Researcher: Which surface of our target, an ABM domain-containing protein, does the nanobody cover? Here are the starting sequences.

Target: MTGYANDTKTVNEAVSGGGLLVVAQWEARDGEADRVAEILSRFLPEAQREPGAKLFLISRAKDNPAQFLFYELFRDEAAFKAHQESDHFKTYIAGQALPLLARRERMQYGLI

Nanobody: EVQLLESGGGEVQPGGSLRLSCAASGFTFSDYAMSWYRQAPGKQREWVSYIFTEGATLYAESVKGRFTISRDNAKNTLYLQMSSLRAEDTAVYYCAKVEGDYWSANTDDNVDVWGQGTLVTVKP

Folding the sequences together gives this model.
């Protein structure tokens, strides 16, 4: 079983039909990068199990371990709101990770 | 137009408490991160605290554990609860509306609108 797919074409099937793409870039404060990564490793499986999350990826920059990229496709605006109101968001993102950041930017896109 | 109106400043003894308010109008308050800054006499303005649209809060090291930022989106109001006040907290405190969904600890270049400020004086 894949993280959110049933077979080799399920990612393409999951993203079909549009959605709301949220892209975020984080930079951890000096000395906090590994702690941010640890928090996100616990957060990610919960986010990927959200019924409204069609694709949820978190990546760490290869040349700067303090930098993280979020690539999150939600079914619609309501799904994104549910994500922000979830217990795992409040616990891991709002309660633990965001205070460890030096910088955050978040942008939203509609799929073509 | 965007307006930010701070209130709640005044004189207080060391160790005392004050609650600052910032009434916001002219924009959809809940869509924006908000911040407090302060400027002591003869010093550059410095960041105090941020609150994100999600409700997460950040604090400058000098105020952690003593100040609490909060927001009431239904009343379009930002708050700063200050406790255990010290002489070095004497400053004009400014409410700030942040442009976009961007945060940076060491710059105010993402501030869109400043309030007029409210003076907090901690007596010797």
């Amino acid at each position: 079983m894949t993280g959110y797919a049933n077979d080799t074409k399920t990612v393409n099937e999951a993203v079909s039909g549009g959605g709301l793409l949220v892209v975020a870039q984080w930079e951890a404060r000096d000395g906090e990068a590994d702690r941010v990564a640890e928090i996100l490793s616990r957060f990610l499986p919960e986010a990927q199990r959200e019924p409204g999350a069609k694709l949820f990826l978190i990546s760490r920059a290869k040349d700067n371990p303090a930098q993280f990229l979020f690539y999150e496709l939600f079914r619609d605006e309501a799904a994104f709101k549910a994500h922000q109101e979830s217990d795992h968001f409040k616990t891991y993102i709002a309660g633990q990770a965001l205070p460890l950041l030096a910088r955050r930017e978040r942008m939203q896109y509609g799929l073509i | 137009e965007v307006q930010l109106l701070e209130s709640g400043g005044g004189e207080v003894q060391p160790g005392g408490s004050l609650r600052l308010s910032c009434a916001a109008s002219g924009f959809t308050f809940s869509d924006y991160a908000m911040s407090w800054y302060r400027q002591a006499p003869g010093k550059q303005r410095e960041w105090v605290s941020y609150i994100f649209t999600e409700g997460a809060t950040l604090y400058a090291e000098s105020v952690k554990g003593r100040f609490t930022i909060s927001r009431d989106n239904a009343k379009n109001t930002l708050y700063l609860q200050m406790s255990s006040l010290r002489a070095e907290d004497t400053a004009v405190y400014y409410c700030a509306k942040v442009e976009g969904d961007y945060w940076s600890a060491n710059t105010d270049d993402n501030v869109d609108v400043w309030g007029q400020g409210t003076l907090v004086t901690v007596k010797p």

Modeller: The site is an arginine-rich strand and the helices and loops beside it. Structures and binding effects alike come from computation, not measurement. Numbering is sequential along each chain, with no antibody scheme.

Researcher: Explain whether L58Y, in the binder's CDR2, gains or loses affinity compared with the starting design, our incumbent.

Modeller: It loses predicted affinity. Tyrosine replaces a branched hydrophobic side chain with a larger, more polar ring. Neither design has a reliable placement on the target, so contacts cannot explain the loss.

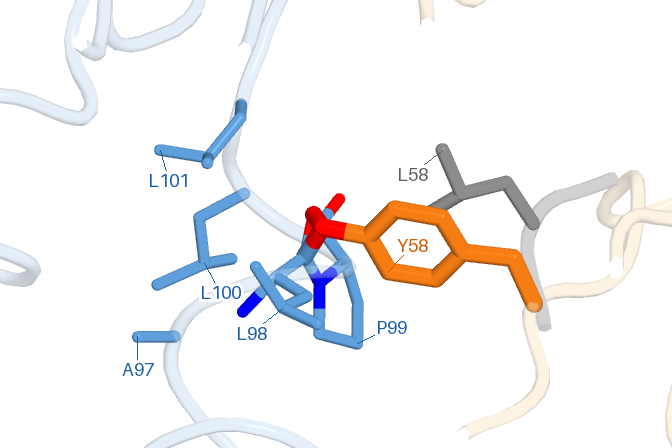
L58Y near target L98 and P99, with the old side chain gray, the new one orange and target residues blue. Each close-up shows one of several predicted models, with close polar atoms joined by dashes; the description keeps to bonds found in a majority of the models.

Researcher: Tell me whether E54I, also in CDR2, affects binding.

Modeller: It seems to: predicted binding weakens. Isoleucine removes a negative charge, which might matter near arginines, but both poses are too uncertain to tell.

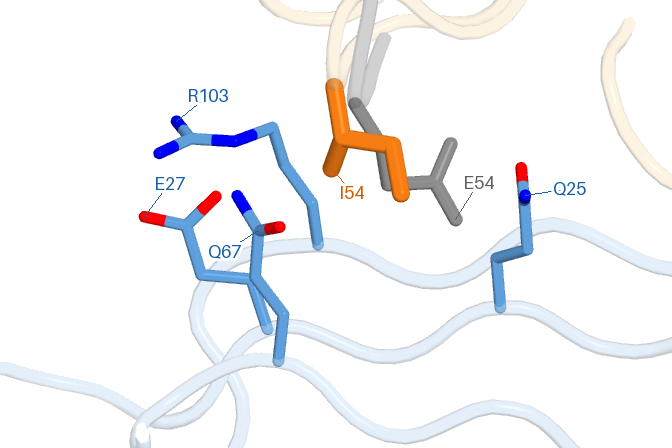
E54I with target Q25, E27, Q67 and R103, the old binder laid onto the new pose.

Researcher: Is it true that S104F, in CDR3, would leave binding unaffected?

Modeller: No, binding is predicted to drop. A small polar side chain becomes a bulky hydrophobic one, with no dependable pose to show why that hurts.

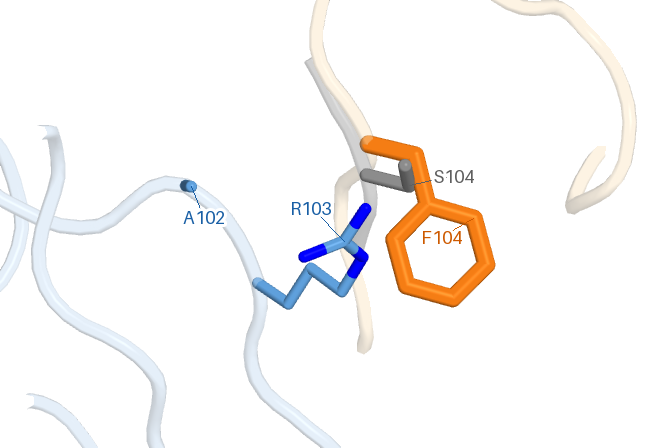
S104F beside target A102 and R103.

Researcher: Is the variant combining A56F in CDR2 and D101W in CDR3 worth pursuing?

Modeller: No, it is predicted to bind worse. It adds two large rings and removes a charge. Placement remains uncertain, and neither change can be blamed alone.

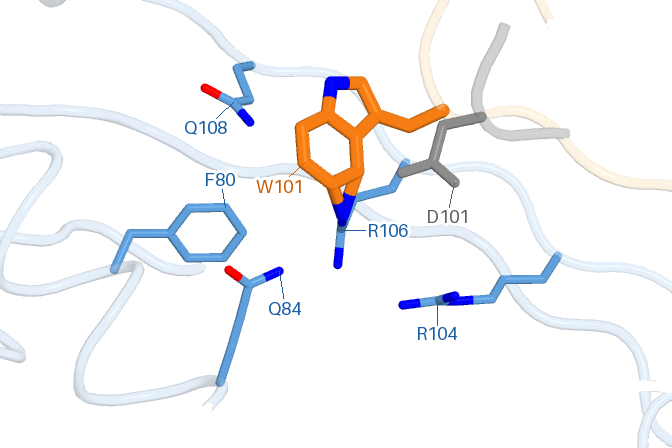
D101W with target Q84, R104 and R106.

Researcher: Does Y102M, in CDR3, gain or lose affinity?

Modeller: Neither; predicted affinity is about the same. Flexible methionine stands in for tyrosine, hinting that the ring is dispensable, though neither pose is trustworthy. The starting design remains the incumbent.

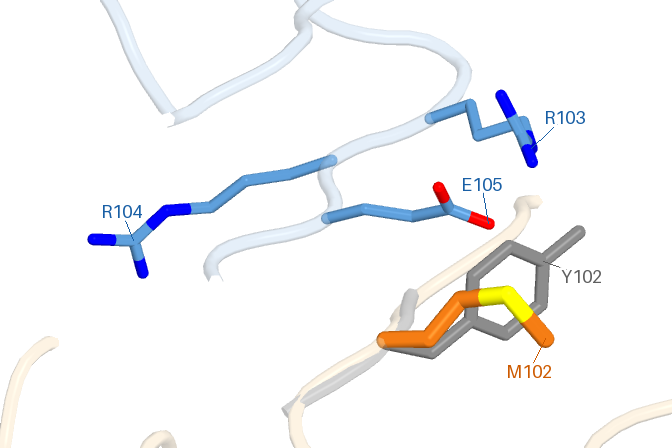
Y102M beside target R103, R104 and E105.

Researcher: Tell me whether W103F, next along CDR3, affects binding.

Modeller: It seems to: predicted binding improves, and W103F is carried forward. The tryptophan design has no settled placement, whereas this variant does. Binder F103 rests against target A102 and R103, and its backbone hydrogen-bonds to that of target R104. The smaller ring may let the loop lie close enough to pair with the strand.

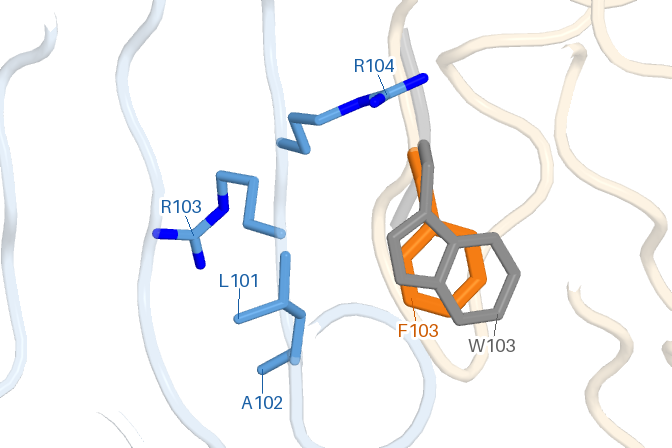
W103F with target L101, A102, R103 and R104.

Researcher: Is it true that E54D would leave binding unaffected?

Modeller: No, modelled binding drops. In the incumbent, binder E54 lies against target F89 and L98 and forms salt bridges with target R104 and R106. Aspartate keeps the charge but is one carbon shorter, and the pose becomes uncertain. Reach therefore seems to matter as well as charge.

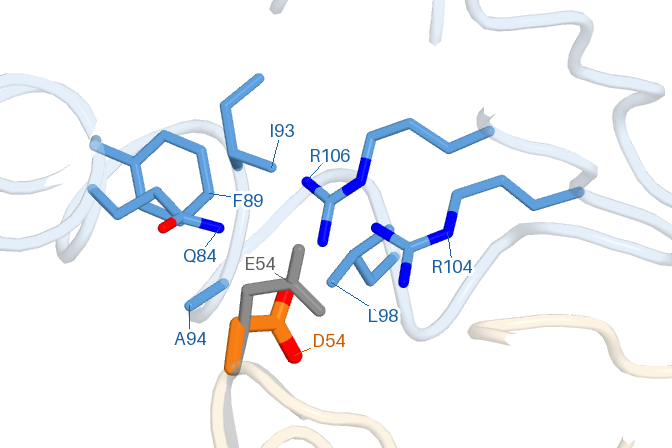
E54D laid onto the earlier design's pose, with target F89, L98, R104 and R106.

Researcher: Is F52W, in CDR2, worth pursuing for binding?

Modeller: No, it is expected to bind worse. Binder F52 sits against target L98 and R104, where helix meets strand. With tryptophan the binder loses its defined placement, perhaps because the larger ring fits that junction poorly.

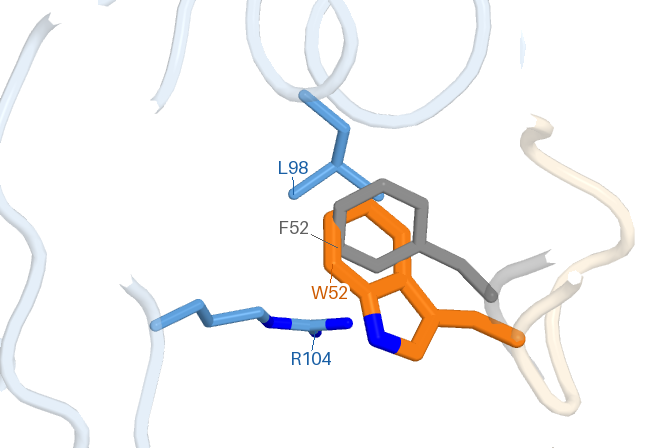
F52W beside target L98 and R104.

Researcher: Explain whether A56L, Y102W and F103P together gain or lose affinity.

Modeller: They lose a great deal of predicted affinity. In the incumbent, A56 contacts target L98, Y102 contacts target R103 and E105, and F103 pairs with the strand. The variant has no reliable pose. Proline lacks both the ring and a backbone NH, making it a plausible culprit, but the two enlarged side chains could also contribute.

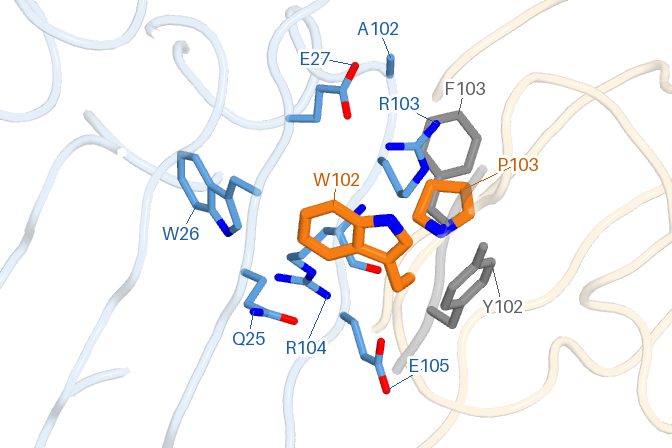
F103P and Y102W laid onto the earlier design's pose, with target A102 through E105.

Researcher: Tell me whether combining F52V, E54Y and S104F affects binding.

Modeller: It seems to: predicted binding weakens sharply, and the pose becomes uncertain. Valine shrinks the side chain covering target L98 and R104, while tyrosine removes the charge paired with target R104 and R106. Phenylalanine adds bulk where serine only grazes target A102 and R103. Their shares of the loss cannot be separated.

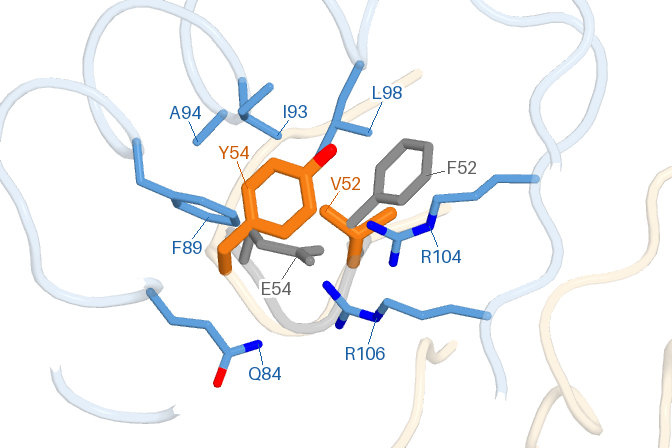
E54Y and F52V laid onto the earlier design's pose, with target F89, L98, R104 and R106.

Researcher: Is it true that A56S would leave binding unaffected?

Modeller: No, predicted binding rises, and A56S joins the incumbent. Alanine presses on target L98, whereas serine only brushes target F89, A94 and L98. Nearby, binder E54 trades its contact with target L98 for one with Q84, binder L58 settles against target L98, and binder D101 loses a salt bridge to target R104. The gain may come from this rearrangement more than from the hydroxyl itself.

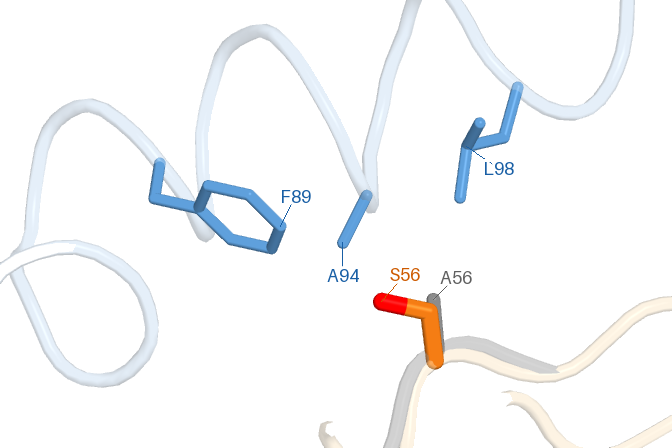
A56S with target F89, A94 and L98, the old binder laid onto the new pose.

Researcher: Is E99K, in CDR3, worth pursuing?

Modeller: Yes, it is predicted to bind better, and it is kept. Neither glutamate nor lysine holds a lasting contact with the target, so contacts do not explain this. The charge reversal might influence the loop's shape.

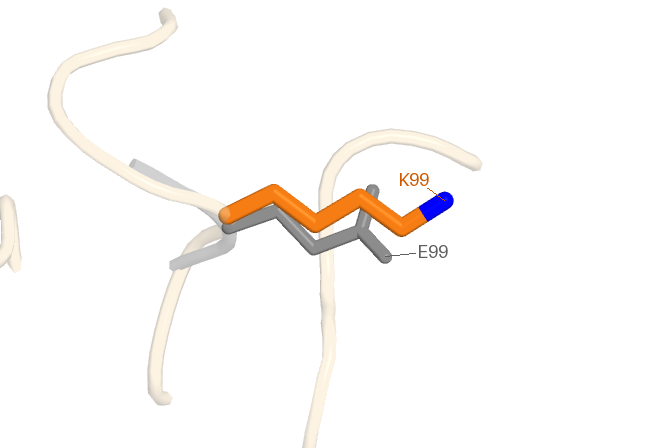
E99K, with no target residue close enough to draw.

Researcher: Does A105P, in CDR3, gain or lose affinity?

Modeller: Predicted affinity falls steeply. Binder A105 nestles against target A102, and their backbones share a hydrogen bond. Proline keeps only a glancing touch and loses that bond, probably because it has no amide hydrogen to donate and restricts the backbone's shape.

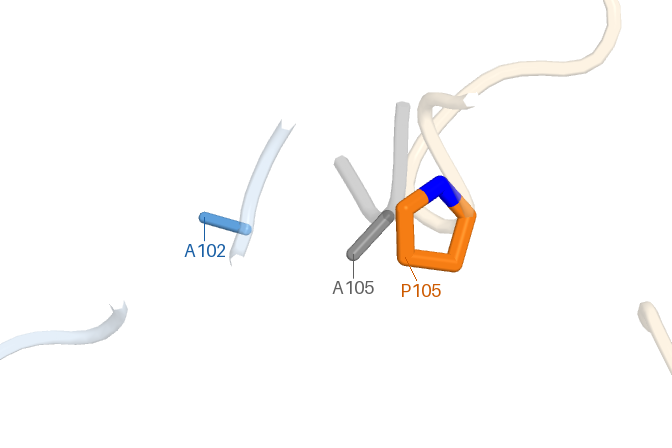
A105P beside target A102.

Researcher: Tell me whether D101A affects binding.

Modeller: It seems to: computed binding weakens greatly. Binder D101 holds target R106 through packing, a salt bridge and a hydrogen bond between backbones. With alanine, no clear pose emerges. Since alanine could still make the backbone bond, the acidic side chain is probably the important loss.

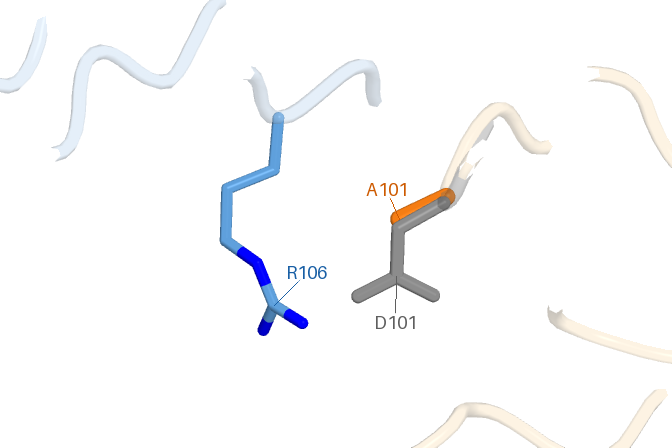
D101A beside target R106.

Researcher: Is it true that V98S, Y102L and N106D together, all in CDR3, would leave binding unaffected?

Modeller: No, predicted binding rises, and all three are carried forward. Binder L102 lies against target R103 and E105 as tyrosine does, again suggesting that no ring is needed. Binder position 98 has no persistent target contact either way, and N106D gives up a faint touch on target A102. These contacts neither explain the gain nor single out one change.

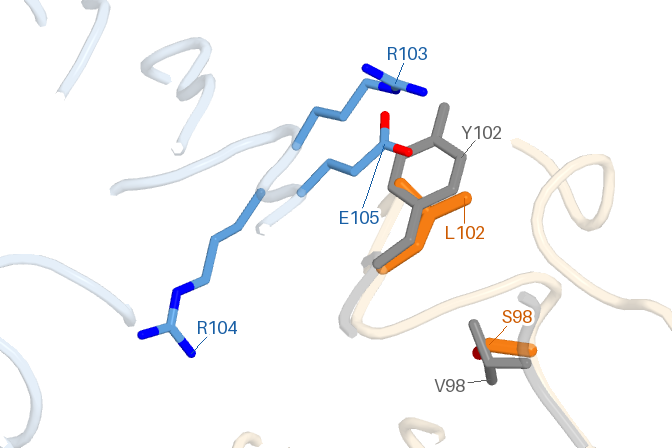
Y102L and V98S with target R103, R104 and E105.

Researcher: Is V111I, in CDR3, worth pursuing?

Modeller: No, it is predicted to bind worse. Isoleucine adds just one carbon, and neither residue consistently touches the target, so the interface offers no explanation.

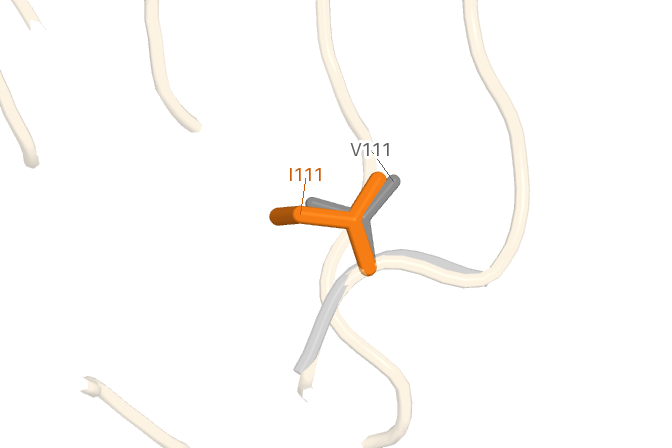
V111I, with no target residue close enough to draw.

Researcher: Explain whether F103L gains or loses affinity against the incumbent.

Modeller: It loses heavily in predicted affinity. Binder F103 covers target A102 and R103 while bonding to the backbone of target R104, and with leucine the placement becomes unreliable. Hydrophobicity alone seems insufficient. As tryptophan also fares worse than phenylalanine, a flat ring of moderate size may fit best.

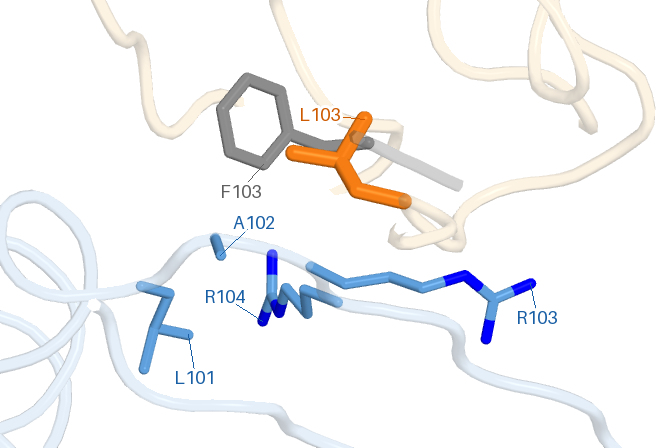
F103L laid onto the earlier design's pose, with target L101 through R104.

Researcher: Tell me whether F103Y with S104L affects binding.

Modeller: It seems to: predicted binding improves, and both are kept. Binder Y103 retains the contact with target A102 and the backbone bond to target R104, and adds a hydrogen bond to target R29. Binder L104 leans on target R103, which serine only skims, while binder L102 and Y103 no longer pack there. The new hydroxyl and leucine's cover of the arginine's hydrocarbon stem could both help, but neither is isolated.

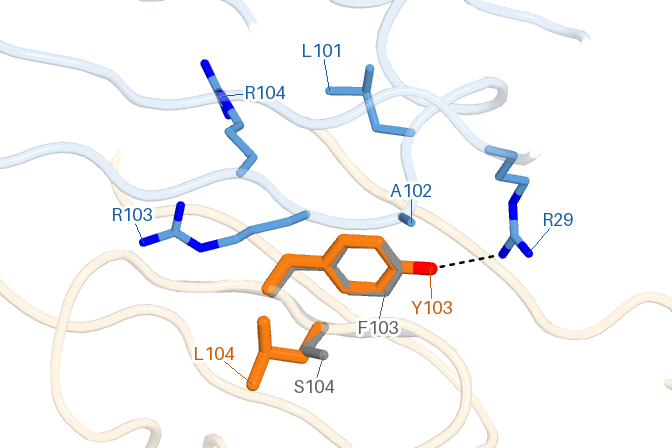
F103Y and S104L with target R29, A102, R103 and R104.

Researcher: Which design is best overall?

Modeller: This incumbent, which is predicted to bind far better than the start. It carries A56S, V98S, E99K, Y102L, W103Y, S104L and N106D.

Final design: EVQLLESGGGEVQPGGSLRLSCAASGFTFSDYAMSWYRQAPGKQREWVSYIFTEGSTLYAESVKGRFTISRDNAKNTLYLQMSSLRAEDTAVYYCAKSKGDLYLADTDDNVDVWGQGTLVTVKP

Its interface is modelled with confidence. CDR3 runs along the target's strand, and CDR2 spans the neighbouring helices and the strand's arginines.

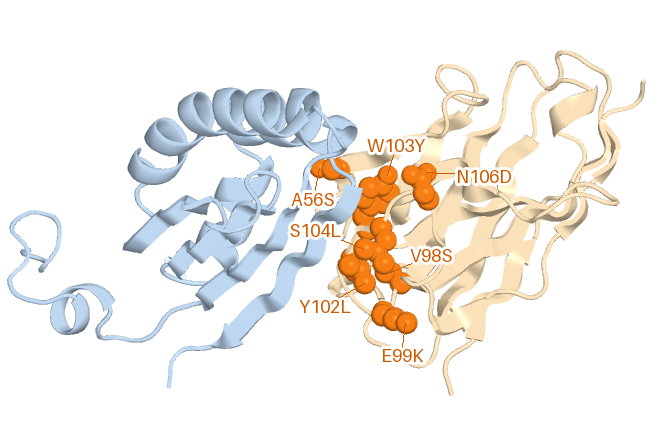
The whole final complex, with the target pale blue, the binder pale orange and side chains that differ from the start as orange spheres.

Researcher: What does this target want from a binder?

Modeller: The predictions favor a CDR3 whose positions 101, 103 and 105 pair backbone to backbone with target R106, R104 and A102, respectively. They favor aspartate at 101, phenylalanine or tyrosine at 103, and alanine over proline at 105. Leucines at binder 102 and 104 cover target E105 and R103, and binder D106 forms a salt bridge with target R29 in the final pose, although none of these three is tested alone.

In CDR2, they favor phenylalanine at 52 against target L98 and R104, and glutamate at 54, long enough to reach target R104 and R106. A small serine suits binder position 56, and leucine at 58 covers target L98 and P99. Binder T53, never varied, hydrogen-bonds to target R106.

The predictions argue against proline in the paired stretch, removing the acids at binder 54 or 101, shortening 54, and leucine or tryptophan at 103. Extra aromatic bulk also fares poorly, whether tryptophan at 52 or, in the uncertainly placed starting design, tyrosine at 58 and phenylalanine at 104.